The target is an RNA polymerase sigma factor from Bacillota, a protein that directs the polymerase to promoters. The site is mostly helical and mixes hydrophobic side chains with charged and polar ones.

Target sequence: MDDRELIELYFARDESAIKLTADRYGKYCFAIANNILASSEDAEEVVNETYLRAWNAIPPQKPAVFRLFLARITRNLSLNRYEKRNAKKRGGEAELALEELSECTAGSVSVDSELMKHELEKAVNVFLDGLPERERSIFLRRYFRFESNAEIAERFGISVNNLAVALSRTRKKLRKHLEKEGYFK

The binder is a 64-residue miniprotein with two helices joined by a loop.

Starting sequence: SEKEVIRKLARFALRSPRRIRRSVAEIDFDDDDDDEEERRRLLRAGLRKVFVTILLTLAKLASQ

Structure prediction before any mutation:
């Protein structure tokens, strides 16, 4: 059975077209999805959704090259899932990073005026300028970009344990700096 | 609850105005001396304002 005959089954609303598509192109679509997602479970779900999307698109679409039509659907679904997965991961890392920063505020006094906000901005800038370049880069990646400890440790060629120690030391420096400036006790 | 506030702050930090998010994204793209340019962009692009807002909110939470 060639692709033209298979597409005719879609137009005829013959549900056997779905199984025939899976038999012919299932491994092809899975390879595309798994190359992007690196997760067989996610890739299987994308492939199944590919079939549904093809079923709903044909008719009225009549793809000239069925293989490329399926590849486009599979790739778009895979990229969308990849982006959603990355956004969720970054949100989780942001929560963890902010929990670490909350330690800096233990026993703090309130700061609630626009003038004090401007002075705090200056104090943070002075703190960052005073850090050694390596410590500053690590701190910015963790607390401004929300990179995981594993990601940062790999980039700097150190253990996750040594990275965690470095971050803890820098957080303590920040608190001490801000206490000296009168923002935290 | 402290975890609920932290979750909302994380969403705020990640959904901040496009200018702030663009500054974070630009950190990776442009150079050979990432650390100095990264610092300057963060300080100039207003990400320090976001960071200060986070610190102030965490401090207010700690005082309750």
């Amino acid at each position: 059975m060639d692709d033209r005959e298979l597409i005719e089954l879609y137009f005829a609303r013959d549900e056997s077209a779905i199984k025939l598509t899976a038999d012919r192109y299932g491994k092809y679509c899975f390879a595309i999805a798994n190359n992007i997602l690196a997760s067989s479970e996610d890739a299987e779900e994308v492939v199944n959704e590919t079939y549904l999307r093809a079923w709903n698109a044909i008719p009225p679409q009549k793809p000239a090259v069925f293989r490329l039509f399926l590849a486009r659907i599979t790739r778009n679904l895979s990229l969308n899932r990849y982006e959603k997965r990355n956004a969720k991961k970054r949100g989780g890392e942001a929560e963890l990073a902010l929990e670490e920063l909350s330690e800096c505020t233990a026993g703090s006094v309130s700061v609630d005026s626009e003038l004090m906000k401007h002075e705090l901005e200056k104090a943070v800038n002075v703190f960052l300028d005073g850090l050694p370049e390596r410590e500053r880069s690590i701190f910015l990646r963790r607390y401004f970009r929300f990179e995981s400890n594993a990601e940062i440790a790999e980039r700097f060629g150190i253990s996750v344990n040594n990275l965690a120690v470095a971050l803890s030391r820098t957080r303590k420096k920040l608190r001490k700096h801000l206490e000296k400036e009168g923002y935290f006790k | 609850s402290e975890k609920e506030v932290i979750r909302k702050l994380a969403r705020f930090a990640l959904r901040s105005p496009r200018r702030i998010r663009r500054s974070v994204a630009e950190i990776d793209f442009d150079d050979d001396d990432d650390d100095e340019e990264e610092r300057r962009r963060l300080l100039r692009a207003g990400l320090r304002k976001v960071f200060v807002t986070i610190l102030l909110t965490l401090a207010k939470l700690a005082s309750q």

All structures and outcomes here come from computed predictions, with no affinity measured. Each variant is compared with the parent sequence, the best design up to that point.

What happens when binder Leu14 is mutated to Gln? The starting design has no reliable placement on the target, so this first-helix leucine has no assignable contacts. The variant ranks worse. Its placement is also uncertain, leaving the result unexplained.

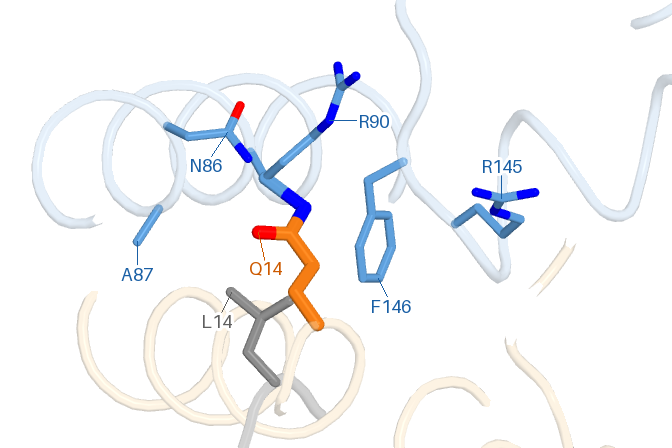
Leu14 to Gln near target Asn86, Arg90 and Phe146, with the old binder overlaid on the new pose, the old side chain gray, the new one orange and target residues blue. Dashes in these pictures mark polar contacts in a single prediction; some don't hold up in repeat predictions, and the text doesn't count them.

How does Leu42 to Val fare in the binder's second helix? Leu42 has no known partner, and shortening it is predicted to be harmless but brings no gain, so the parent sequence stays. Val42 makes no consistent target contact, which may be why it matters little.

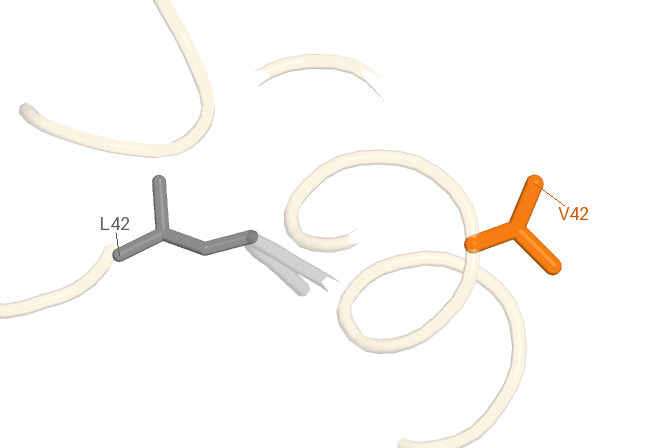
Leu42 to Val, with the old binder overlaid on the new pose and no target residue close enough to draw.

What about Leu55 to Glu, further along that helix? The leucine's contacts are unknown, and predicted binding is weaker after the mutation. The binder remains unsettled, so a penalty for replacing a hydrophobic group with a charge is only a guess.

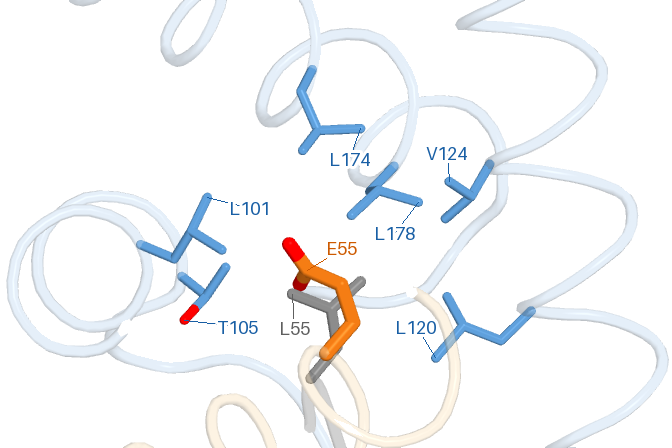
Leu55 to Glu among target Leu101, Thr105, Leu174 and Leu178.

Does mutating binder Phe51 to Val matter? This second-helix ring cannot yet be assigned partners, but losing it is predicted to be harmful. No dependable pose emerges, though the smaller side chain plausibly offers too little surface to bury.

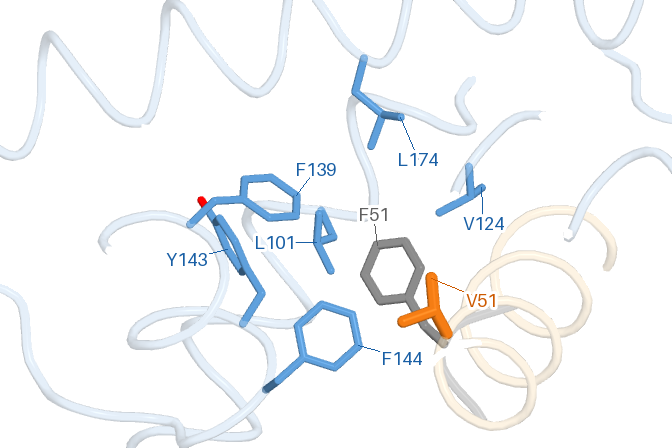
Phe51 to Val among target Leu101, Val124, Phe139 and Phe144.

What comes of pairing Leu14 to Ser with Ile27 to Trp? Neither the first-helix leucine nor the loop isoleucine has established contacts. The pair ranks worse, and with the placement still unclear, neither mutation can be singled out.

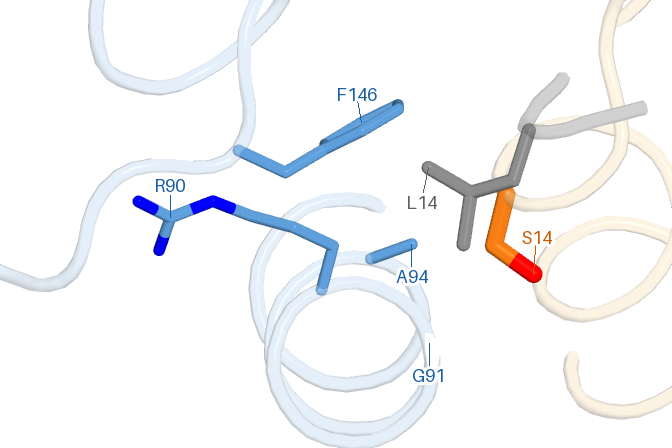
Leu14 to Ser near target Arg90, Gly91, Ala94 and Phe146.

How does the first helix respond to Ala10 to Asp? The alanine's partners are undetermined, and the mutation is predicted to be damaging. There are no trustworthy contacts to explain this, although aspartate's poor fit to helices may contribute.

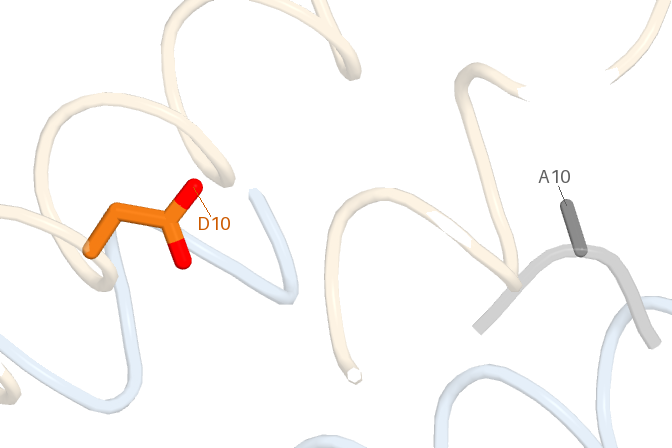
Ala10 to Asp, with the old binder overlaid on the new pose and no target residue within drawing range.

What if Ile27 to Asp accompanies Ser63 to Leu? These binder residues lie in the loop and at the end of the second helix, both without known partners. Predicted binding is weaker. The pose stays uncertain, and the two effects cannot be separated.

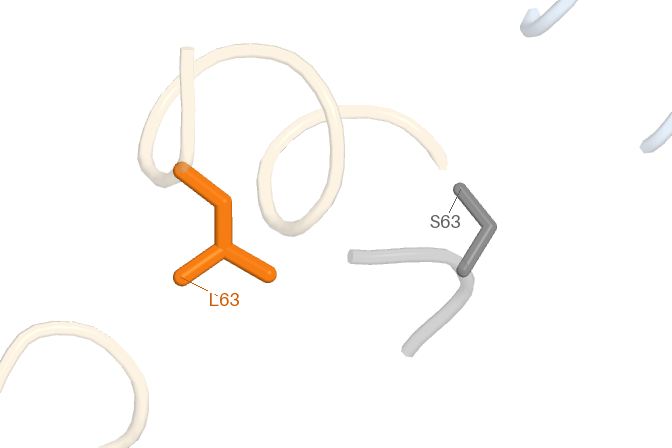
Ser63 to Leu, with the old binder overlaid on the new pose and no target residue near enough to show.

And Leu9 to Gln, in the first helix? What this leucine touches is likewise unresolved. The variant ranks worse, leaving the starting design as the parent sequence. Lost hydrophobic surface is a possible cause, but there is no firm pose to support it.

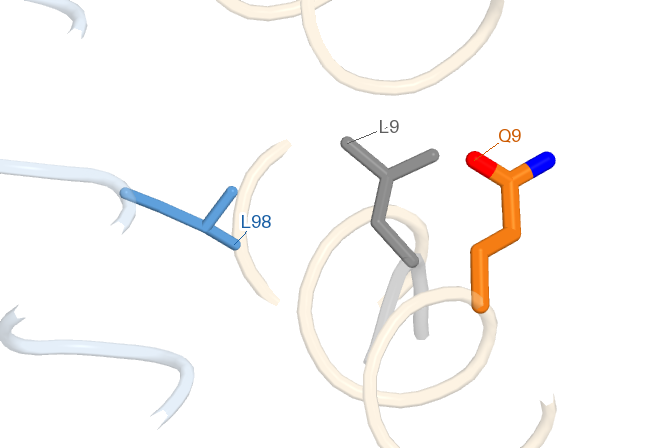
Leu9 to Gln beside target Leu98.

What do Asp28 to Ser and Arg48 to Thr do together? Neither the loop aspartate nor the second-helix arginine has defined contacts. Predicted binding is far stronger, and this variant becomes the parent sequence. The binder now has a definite placement: Thr48 rests against target Glu121, Val124 and Asn125 and hydrogen-bonds to Asn125, while Ser28 has no lasting target contact. A compact threonine may fit where a long arginine cannot, but neither mutation is tested alone, so the credit belongs to the pair.

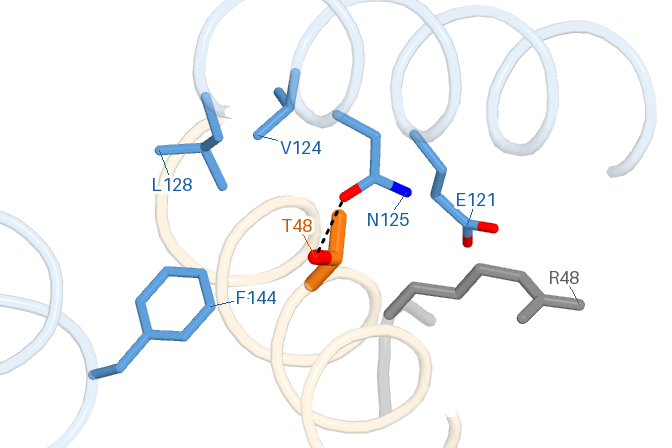
Arg48 to Thr near target Glu121, Val124 and Asn125, with the old binder overlaid on the new pose.

How do Phe51 to Leu and Leu55 to Met affect the second helix? Phe51 nestles among target Leu101, Val124, Phe139, Phe144 and Leu174, whereas Leu55 only grazes Thr105, Leu178 and Phe184. The modelled interaction gets weaker. Met55 settles against Thr105 and Phe184, but Leu51 keeps only Phe144, and binder Ile6 and Leu9 lose target Leu98. An underfilled pocket is a likely cause and would agree with the earlier valine result, though the methionine may share the blame.

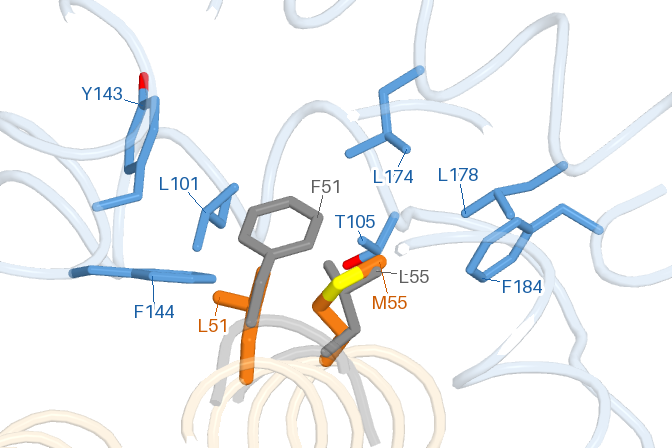
Phe51 to Leu and Leu55 to Met among target Leu101, Thr105, Phe144, Leu174 and Phe184.

What follows from mutating binder Leu14 to Arg? The leucine now lies against target Arg90, Ala94 and Phe146. The mutation is predicted to be helpful and is carried forward. Arg14 forms a salt bridge with target Glu95. Elsewhere, binder Arg22 gains target Leu79 and binder Asp34 gains Leu68 and a salt bridge with Arg75, while binder Ile6 and Arg7 lose some packing. Arginine's reach and charge may supply what glutamine and serine lack, though those were tried in a different parent sequence.

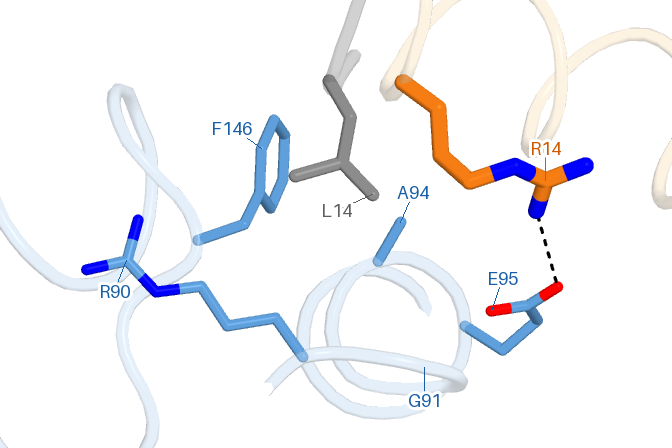
Leu14 to Arg near target Arg90, Ala94, Glu95 and Phe146.

What is the effect of Arg44 to Tyr? This second-helix arginine hydrogen-bonds to target Asn125, leans on Leu128 and forms a salt bridge with Asp129. The variant ranks far worse. Tyr44 finds no stable partner, and although binder Ile6 and Ala10 gain contacts, the Arg14 salt bridge goes and binder Arg21 and Arg22 leave target Leu79. A neutral ring probably cannot replace the charge pairing with Asp129.

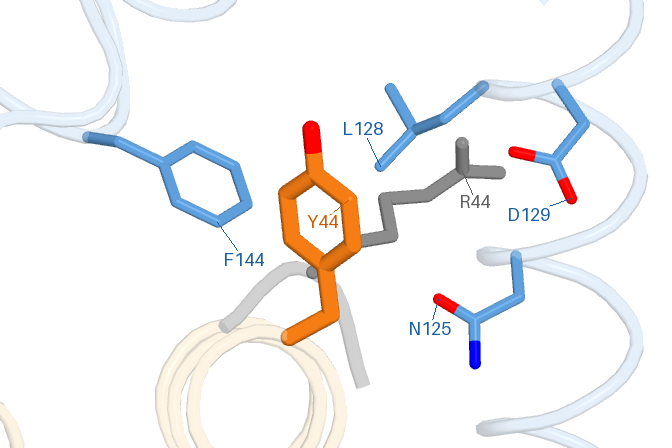
Arg44 to Tyr near target Asn125, Leu128 and Asp129.

Does Ala25 to Gly make a difference in the first helix? The alanine sits against target Arg75 and hydrogen-bonds to it through its own backbone. Predicted binding is weaker. Gly25 merely brushes target Arg72 and Arg75, suggesting that the methyl group provides packing, helix stability or both.

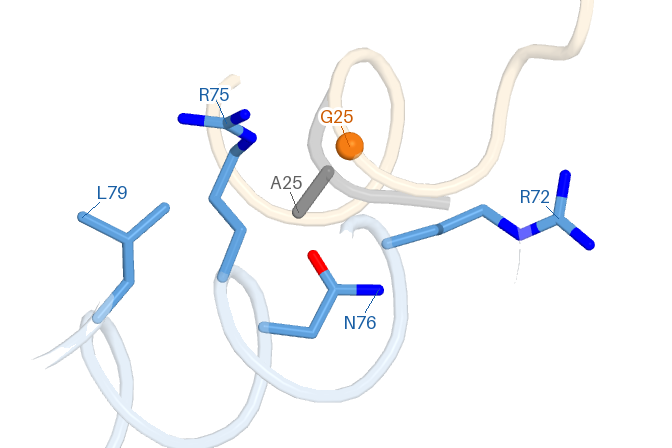
Ala25 to Gly near target Arg72, Arg75, Asn76 and Leu79.

What about Arg22 to Phe, one turn away? Binder Arg22 touches target Leu79, hydrogen-bonds to Asn80 and forms a salt bridge with Glu83. The mutation is predicted to be highly damaging. Phe22 lies against Arg75 and Leu79, and the binder shifts, gaining some packing elsewhere but losing the salt bridges of its Arg14 and Asp34. Hydrophobic contact apparently cannot make up for these polar links.

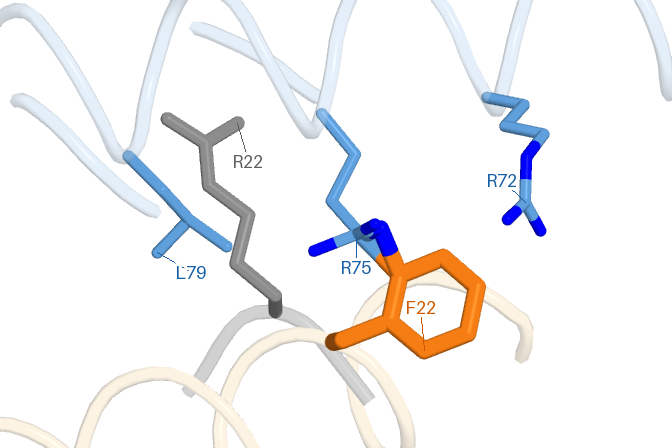
Arg22 to Phe near target Arg72, Arg75 and Leu79, with the old binder overlaid on the new pose.

How does the first helix take Arg18 to Leu with Glu26 to Val? Arg18 rests on target Glu83, and Glu26 only skims Asn76. The modelled interaction gets weaker. Leu18 contacts Tyr82 and Glu83, while Val26 scarcely reaches Arg75. Binder Arg14 and Asp34 lose their salt bridges, and binder Arg21 nears the similarly charged target Arg145. Poorer charge matching may be responsible, but neither mutation is isolated.

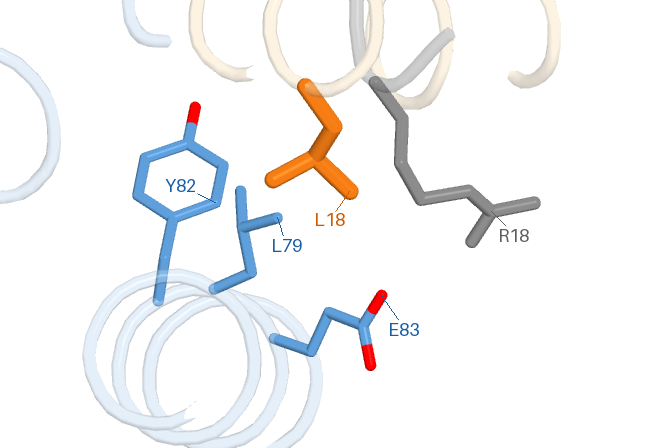
Arg18 to Leu near target Leu79, Tyr82 and Glu83.

What does Pro17 to Gln change? This first-helix proline makes only glancing contact with target Phe144 and Phe146. The mutation is predicted to be advantageous and joins the parent sequence. Gln17 hydrogen-bonds to the backbone of Phe144, and binder Ile6 and Arg7 regain target Glu95, although Arg14 loses its salt bridge and Arg21 its contact with target Leu79. The new bond and a more regular helix may both contribute.

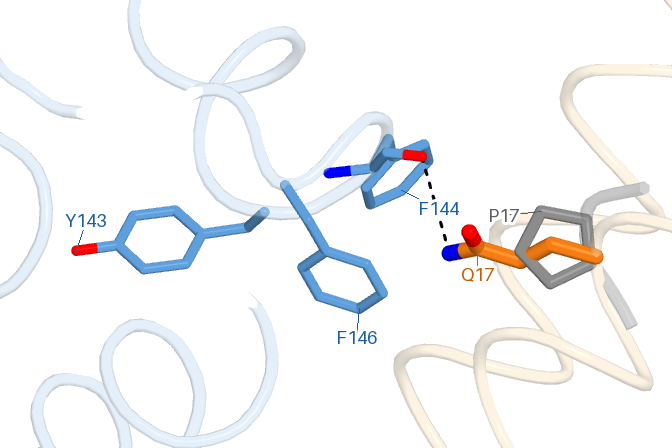
Pro17 to Gln near target Tyr143, Phe144 and Phe146.

What happens on reverting binder Arg14 to Leu? In this parent sequence, the arginine hydrogen-bonds to the backbone of target Asn86 and lies against Ala94 and Phe146. The reversion is predicted to be tolerated, with no clear gain or loss, so arginine stays. Leu14 contacts Arg90, Ala94 and Phe146. Arginine's earlier advantage may have depended on the Glu95 salt bridge, which is already absent here.

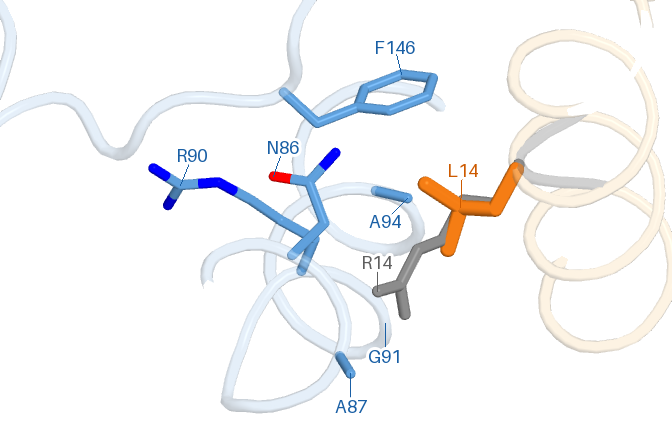
Arg14 to Leu near target Asn86, Arg90, Ala94 and Phe146.

Which design is best overall? It combines Asp28 to Ser, Arg48 to Thr, Leu14 to Arg and Pro17 to Gln. It ranks far better than the start and has a confidently predicted interface.

Final sequence: SEKEVIRKLARFARRSQRRIRRSVAEISFDDDDDDEEERRRLLRAGLTKVFVTILLTLAKLASQ

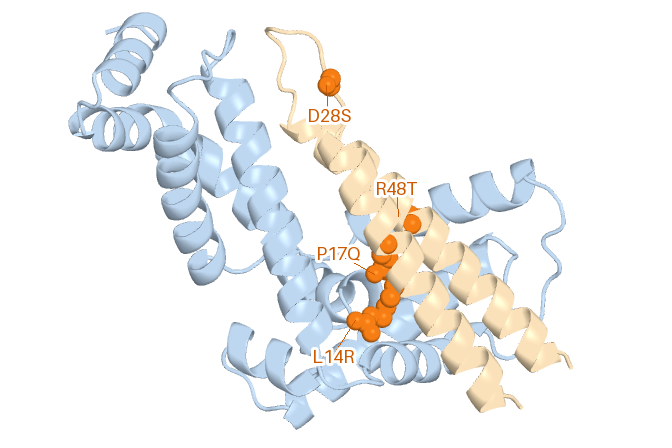
The final complex, with the target pale blue, the binder pale orange and side chains that differ from the start as orange spheres.

What does this target want from a binder? On the second helix, the predictions favor a large aromatic residue at position 51, filling the pocket around target Val124, Phe139 and Phe144, with hydrophobic neighbors such as binder Leu47, Val52 and Ile54. They also favor Arg44 opposite target Asp129, and compact Thr48 beside target Asn125, as tested together with loop Ser28.

On the first helix, they favor Arg22 reaching target Asn80 and Glu83, Ala25 against target Arg75, and Gln17 bonding to the backbone of target Phe144. Binder Leu9 and Ala10 add nonpolar packing, and position 14 accepts arginine or leucine in the final setting. They disfavor shrinking Phe51, replacing Arg22 or Arg44 with the aromatic residues tried, placing glycine at 25, and introducing glutamine at 9 or acidic side chains at 10 or 55.